# Side-chain replacements in a minibinder against UPF0102 protein TPSD3_11435

Target, UPF0102 protein TPSD3_11435 from Gammaproteobacteria: MPSSASQQQLGRWAEDTARRHLCAQGLTWLCSNYRCRFGEIDLIMQQGEVIVLVEVRYRKNTHYGGAAVSIDARKQQRLLHTASHYLQHHPELADCTCRFDAVLLEGDLHSPQLDWVIDAFQAS

Starting minibinder: EKKISSEDIREAFKSLQEMWKAAKAGDEEAFEKAAKALKSLIKRFPNEGEKEFFRQRVRIFKRRFNR

Co-folded model of the target and the binder:
Amino acid sequence: MPSSASQQQLGRWAEDTARRHLCAQGLTWLCSNYRCRFGEIDLIMQQGEVIVLVEVRYRKNTHYGGAAVSIDARKQQRLLHTASHYLQHHPELADCTCRFDAVLLEGDLHSPQLDWVIDAFQAS
Amino acid sequence: EKKISSEDIREAFKSLQEMWKAAKAGDEEAFEKAAKALKSLIKRFPNEGEKEFFRQRVRIFKRRFNR
Repeated sequence: MPSSASQQQLGRWAEDTARRHLCAQGLTWLCSNYRCRFGEIDLIMQQGEVIVLVEVRYRKNTHYGGAAVSIDARKQQRLLHTASHYLQHHPELADCTCRFDAVLLEGDLHSPQLDWVIDAFQAS
Repeated sequence: EKKISSEDIREAFKSLQEMWKAAKAGDEEAFEKAAKALKSLIKRFPNEGEKEFFRQRVRIFKRRFNR
């Protein structure tokens, strides 16, 4: 049966696709899948003096109006706590500010639609 | 009974960016104003992880004025 791609394989593809897109937009990749006891962050990128923390999501079905890319309160708490842990261990980034972005990938793996939501916490 | 809202998170990040800009500019008055606003906002946050994130940023950025 052709639906054998694992959830892990799809997640890695989505993160790699997002990373490549963000690099093409001028961001520098710092880390993927940063994990600590408080949670995990899918991608950590840098744009000048801004550390960009990225949540990556993939939705296969484009025919359902997808929920807007949003980060619920519990996820926000974990992301912020994890980001604090990352920054504590990277004093060379101490003078940077940070923001949270989201990347949503939708549709077919060969030609996905990509939506990059800058400042996902501050989005109107 | 107090709940954090998405507006409170957005305002906290606004204050964070203002603090960062003030630190970069050497504008201690603007920094302290933004830091005071941020500290007041995060007192209502229910989770220590969120509070710790913002407290860490305040501490780090303030070091620019203590040199």

All structures and outcomes here were computed, and none has been tested experimentally.

## p.Phe53Val

With p.Phe53Val, predicted binding came out far weaker than for the starting design. Phe53, in the binder's third helix, had rested against target Leu80, Ala83, Ser84 and Cys98, whereas the variant could not be placed reliably. Valine probably left this largely nonpolar patch underfilled in the starting arrangement.

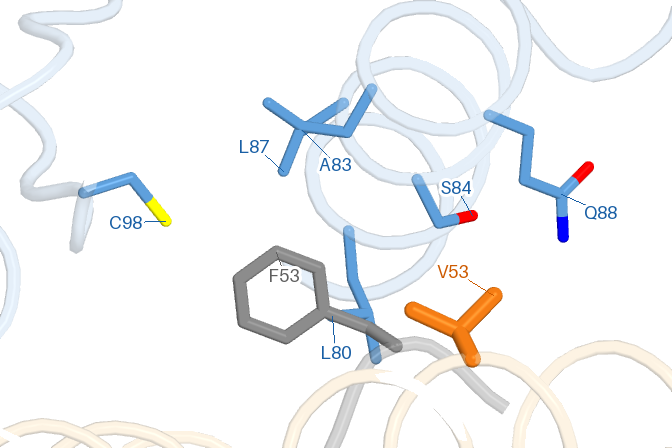
Binder p.Phe53Val, old side chain gray and new orange, with target Leu80, Ala83, Ser84 and Cys98 among the blue residues. Dashes in these pictures mark polar contacts in a single prediction; the text goes by what most predictions agree on, which may be fewer bonds.

## p.Ser6Ala

For the binder carrying p.Ser6Ala, modelled association was disfavored relative to the starting design. Ser6, in the first helix, had no consistent partner, and alanine reached target Ala73. Binder Arg64 also gained bonds to target Glu49 and Asp95, but hydrogen bonds to target Gln77, Cys96 and Thr97 disappeared. Those losses may have outweighed the gains in this pose.

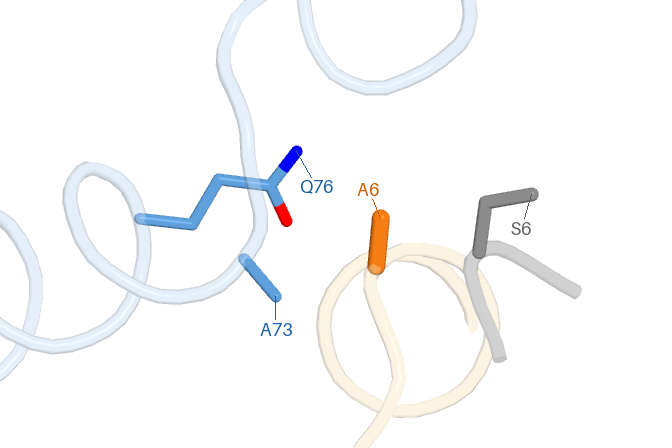
Binder p.Ser6Ala near target Ala73 and Gln76.

## p.Ile9Leu

Given p.Ile9Leu, the variant was expected to surpass the starting design in binding, and it became the working design. Leucine kept this first-helix position's contact with target Phe121 and added Gln76. Branching farther from the backbone may have given it a better fit.

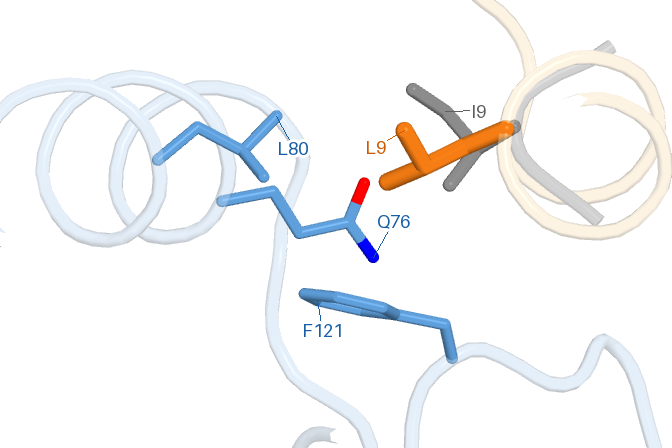
Binder p.Ile9Leu with target Gln76, Leu80 and Phe121.

## p.Gln17Phe

Predicted binding after p.Gln17Phe was weaker than for the working design. From the first helix, Gln17 had hydrogen-bonded to target Thr97 and the Cys98 backbone. Phenylalanine held no lasting contact, and binder Arg57 lost target Leu87. This target strand apparently suited an amide, whose hydrogen bonds a phenyl ring cannot supply.

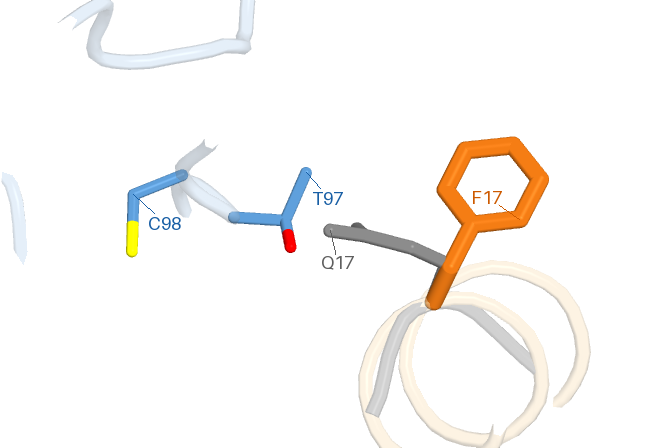
Binder p.Gln17Phe beside target Thr97 and Cys98.

## p.Phe61Tyr

For p.Phe61Tyr, the computed binding verdict was unfavorable. The third-helix ring had lain against target Cys96 and Thr97, and tyrosine traded that packing for a hydrogen bond to the Cys96 backbone. Contacts with target Ala83, Ser84 and Leu87 were also lost, so accommodating the hydroxyl may have disturbed the helix's seating.

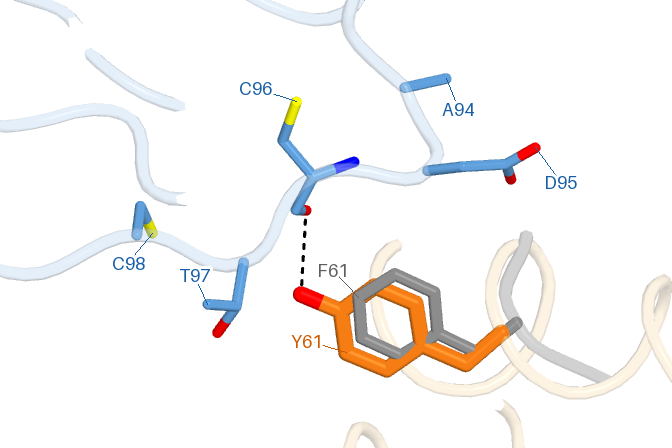
Binder p.Phe61Tyr along target Ala94 through Cys98.

## p.Glu50Phe/p.Arg57Val

Together, p.Glu50Phe/p.Arg57Val in the binder's third helix strongly disfavored predicted binding. Glu50 had leaned on target Gln77 and Leu80, while Arg57 had touched Leu87 and hydrogen-bonded to the Ala94 backbone. No dependable pose emerged. Valine cannot replace arginine's reach or side-chain hydrogen bonding, but the new ring could also have been responsible.

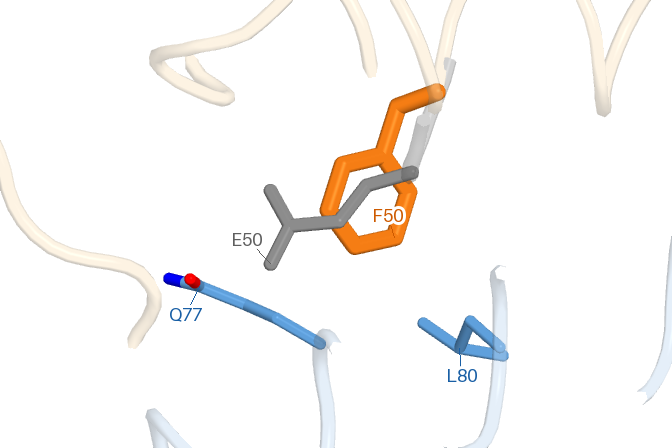
Binder p.Glu50Phe, overlaid on the earlier pose, with target Gln77 and Leu80.

## p.Asn47Asp/p.Phe53Val

With p.Asn47Asp/p.Phe53Val, predicted binding came out about equal to the working design, which was retained. The binder shifted: loop residue 47 left target Gln77 and only grazed Arg37, while Val53 settled against target Leu87 and Gln88. The first helix gave up target Phe121 and gained contacts with Gln76, Gln77 and His81.

Valine at 53 was therefore tolerable here, perhaps because it faced a different patch. Both Asp47 and Leu9 distinguished this variant from the first, so neither can be singled out as the reason.

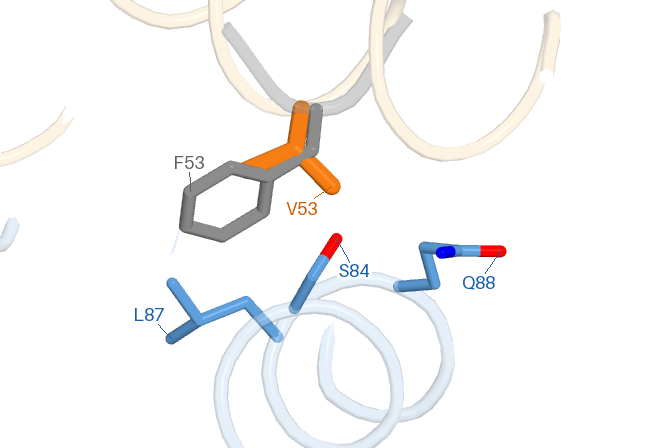
Binder p.Phe53Val with target Ser84, Leu87 and Gln88, the old binder overlaid on the new pose.

## p.Ile60Arg

For the binder carrying p.Ile60Arg, modelled association was favored, making this the working design. Arginine preserved the third helix's contact with target Ala94 and added a salt bridge to Asp95. A long, positive side chain plausibly suited a loop offering both a methyl group and a carboxylate.

The pose moved too, so the bridge may not explain everything. Binder Leu9 and Phe13 left target Phe121 and gained His81 and Cys98, respectively, while binder Gln17 lost its bond to target Thr97.

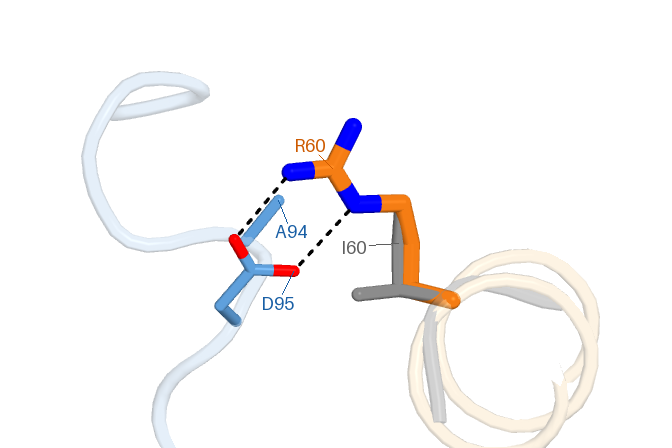
Binder p.Ile60Arg with target Ala94 and Asp95, the old binder overlaid on the new pose.

## p.Leu9Lys/p.Phe53Thr

Given p.Leu9Lys/p.Phe53Thr, the variant was expected to fall far short of the working design in binding. Binder Leu9 had covered target Leu80 and His81, and Phe53 had covered Leu87 and Gln88. The variant's placement was uncertain. Putting polar groups over these target leucines probably cost hydrophobic packing, though the two effects could not be separated.

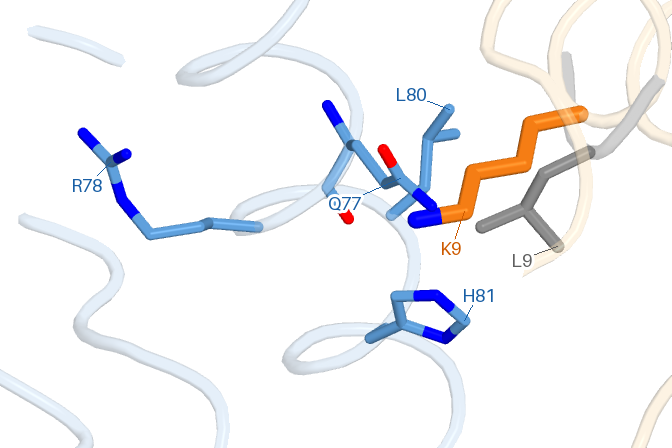
Binder p.Leu9Lys, overlaid on the earlier pose, near target Gln77, Arg78, Leu80 and His81.

## p.Lys24Asp

Computed binding after p.Lys24Asp was weaker. Lys24, late in the first helix, had formed a salt bridge with target Glu49, and aspartate put a negative charge there instead. Attraction presumably turned into repulsion. Contacts with target Val50 and Ser84 also dropped out.

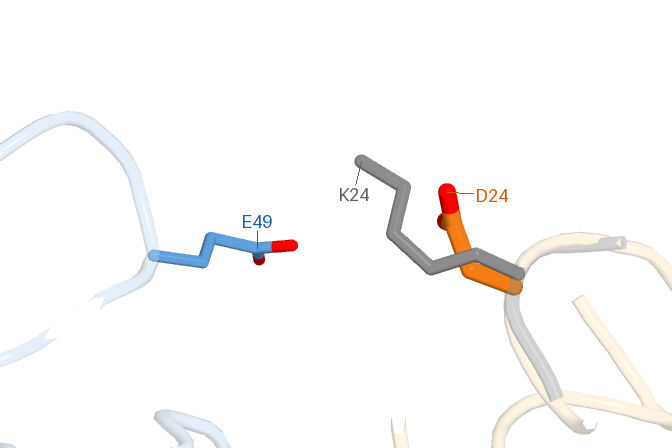
Binder p.Lys24Asp opposite target Glu49.

## p.Ser6Ala/p.Leu9Trp

For p.Ser6Ala/p.Leu9Trp, the predicted binding verdict was favorable, and both replacements entered the working design. Binder Ser6 had touched target Ala73 and Gln77; alanine kept Ala73 and hydrogen-bonded to Gln77 through its own backbone. Trp9 extended leucine's coverage of target Leu80 and His81 to Gln77 and Ser84. The backbone of binder Gly49 also gained a bond to target Gln88.

A small residue beside a broad ring may have fitted this target helix well, but this variant alone could not divide the credit.

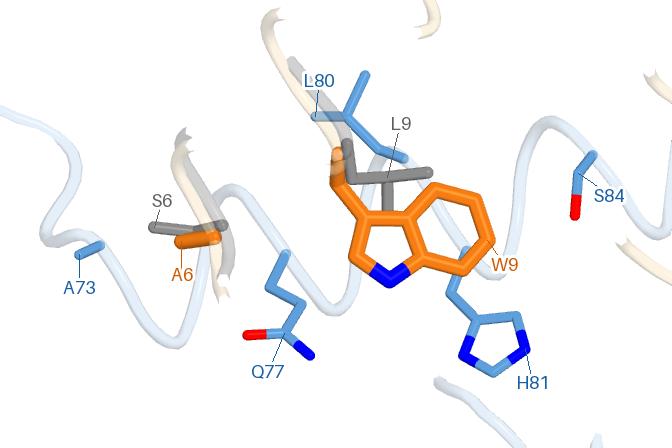
Binder p.Ser6Ala/p.Leu9Trp against target Ala73, Gln77, Leu80, His81 and Ser84.

## p.Trp9Leu

Within the binder's contact surface, p.Trp9Leu had a roughly neutral influence on predicted binding, so Trp9 stayed. Leucine held only target Leu80 and His81, and the bonds from the binder's backbone to target Gln77 and Gln88 vanished, although binder Glu50 regained target Ser84.

Tryptophan's extra contacts thus seemed to add little. That points toward Ala6 as a contributor to the preceding gain, its value perhaps depending on the shifted pose.

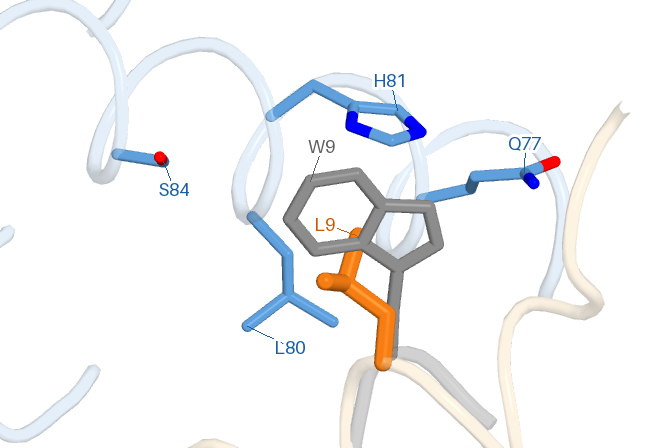
Binder p.Trp9Leu facing target Gln77, Leu80, His81 and Ser84.

## p.Lys39Leu

With p.Lys39Leu, modelled binding came out about equal to the working design, and the replacement was not kept. Neither side chain at this second-helix position engaged the target consistently, which probably explains the indifference.

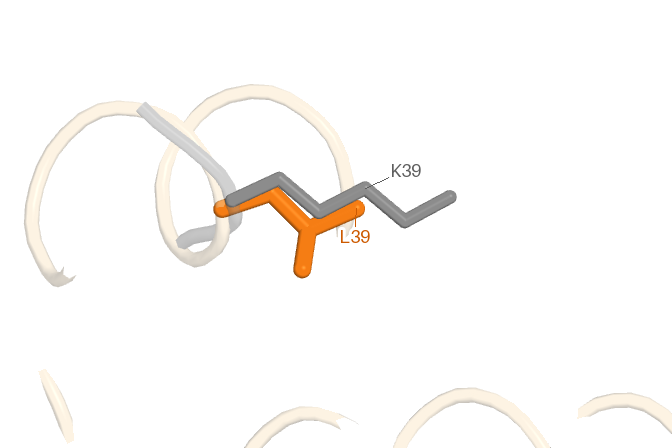
Binder p.Lys39Leu, with no target residue near enough to draw.

## p.Lys2Glu

For the binder carrying p.Lys2Glu, predicted association was on par with the working design, which kept Lys2. This N-terminal loop position had no regular target partner before or after. Unlike at position 24, the reversed charge apparently had nothing to act on.

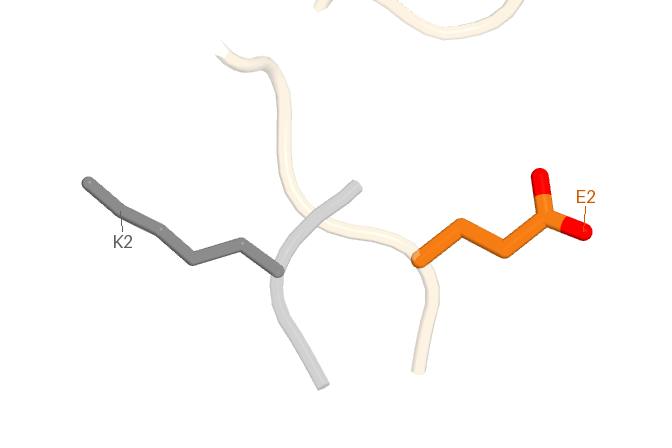
Binder p.Lys2Glu, the old binder overlaid on the new pose, with no target residue near enough to draw.

## p.Ala6Trp

Given p.Ala6Trp, the variant was expected to fall well below the working design in binding. Tryptophan touched target Ala73 and Gln76, but the backbone bond to Gln77 was gone. Binder Arg10 lost target Gln76 and Leu80, and binder Phe13 lost target Ser84. The bulky ring probably wedged the first helix out of position.

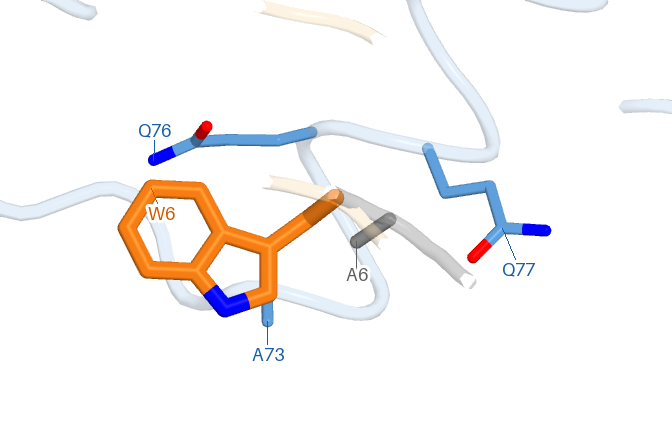
Binder p.Ala6Trp near target Ala73, Gln76 and Gln77.

## p.Lys24Gly/p.Arg57Leu

Predicted binding after p.Lys24Gly/p.Arg57Leu was much weaker, with no trustworthy pose. Binder Lys24 had paired with target Glu49. Binder Arg57 had lain against target Leu87 and Ala94 while hydrogen-bonding to the backbone of Leu93, Ala94 and Cys96. Neither new residue could reproduce those polar links, and glycine tends to loosen helices, so either replacement could have contributed.

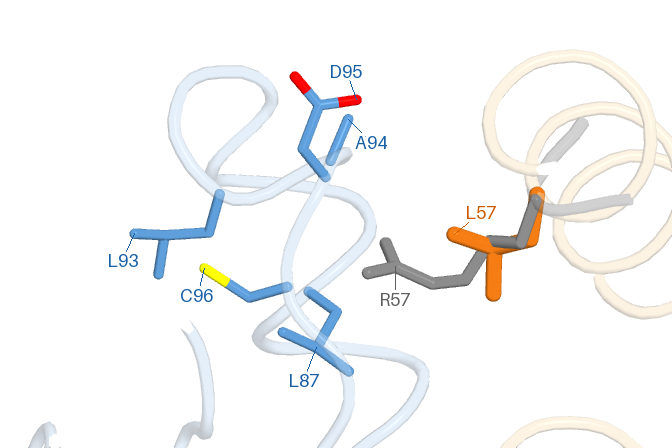
Binder p.Arg57Leu, overlaid on the earlier pose, with target Leu87 and Leu93 through Cys96.

## p.Trp20His

For p.Trp20His, the computed binding verdict was neutral, and Trp20 was retained. Like tryptophan, histidine in this first-helix position rested on target Glu49 and Thr97 and hydrogen-bonded to the Asp95 backbone. It added a bond to Glu49, while binder Trp9 lost target Ser84. Either ring, with its NH donor, seemed adequate.

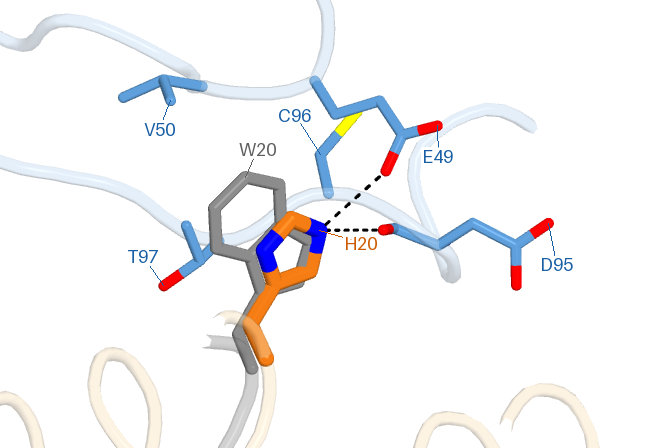
Binder p.Trp20His with target Glu49, Val50, Asp95, Cys96 and Thr97.

## The resulting design

The best design carried p.Ser6Ala/p.Ile9Trp/p.Ile60Arg. It was predicted to bind far better than the start, with a confidently modelled interface.

Final sequence: EKKISAEDWREAFKSLQEMWKAAKAGDEEAFEKAAKALKSLIKRFPNEGEKEFFRQRVRRFKRRFNR

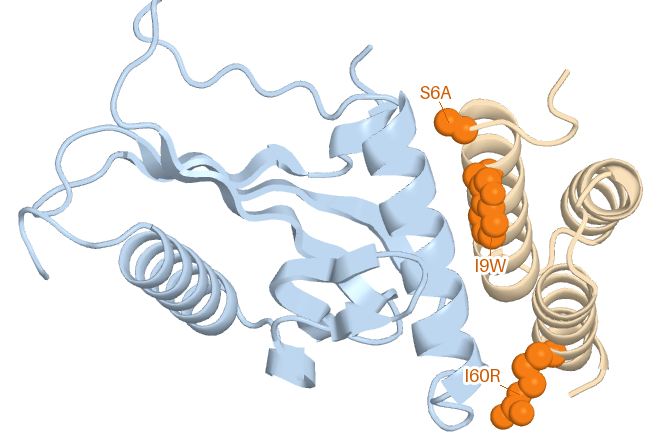
The final complex, target pale blue and binder pale orange, with side chains that differ from the start as orange spheres.

## What the predictions favor

Along the target helix from Ala73 to Gln88, the predictions favored a small residue at binder position 6, alanine in the final pose, and leucine or tryptophan at 9. Binder Phe13 and Phe53 supplied further nonpolar packing around target Leu80 and Leu87, though valine at 53 was tolerated in one shifted variant.

Around target Leu93 to Cys98, they favored a hydrogen-bonding glutamine at binder 17, an NH-bearing ring at 20 and phenylalanine at 61. Positive side chains suited the acidic spots: binder Arg60 faced target Asp95, and binder Lys24 and Arg64 faced target Glu49. Binder Arg57 looked worth keeping for its bonds to the target backbone, although it was only replaced in pairs.

The predictions argued against bulk at binder 6, phenylalanine at 17, negative charge at 24, tyrosine at 61, and polar residues at 9 and 53 together. Replacements at 2 and 39, which lacked steady target partners, made little predicted difference.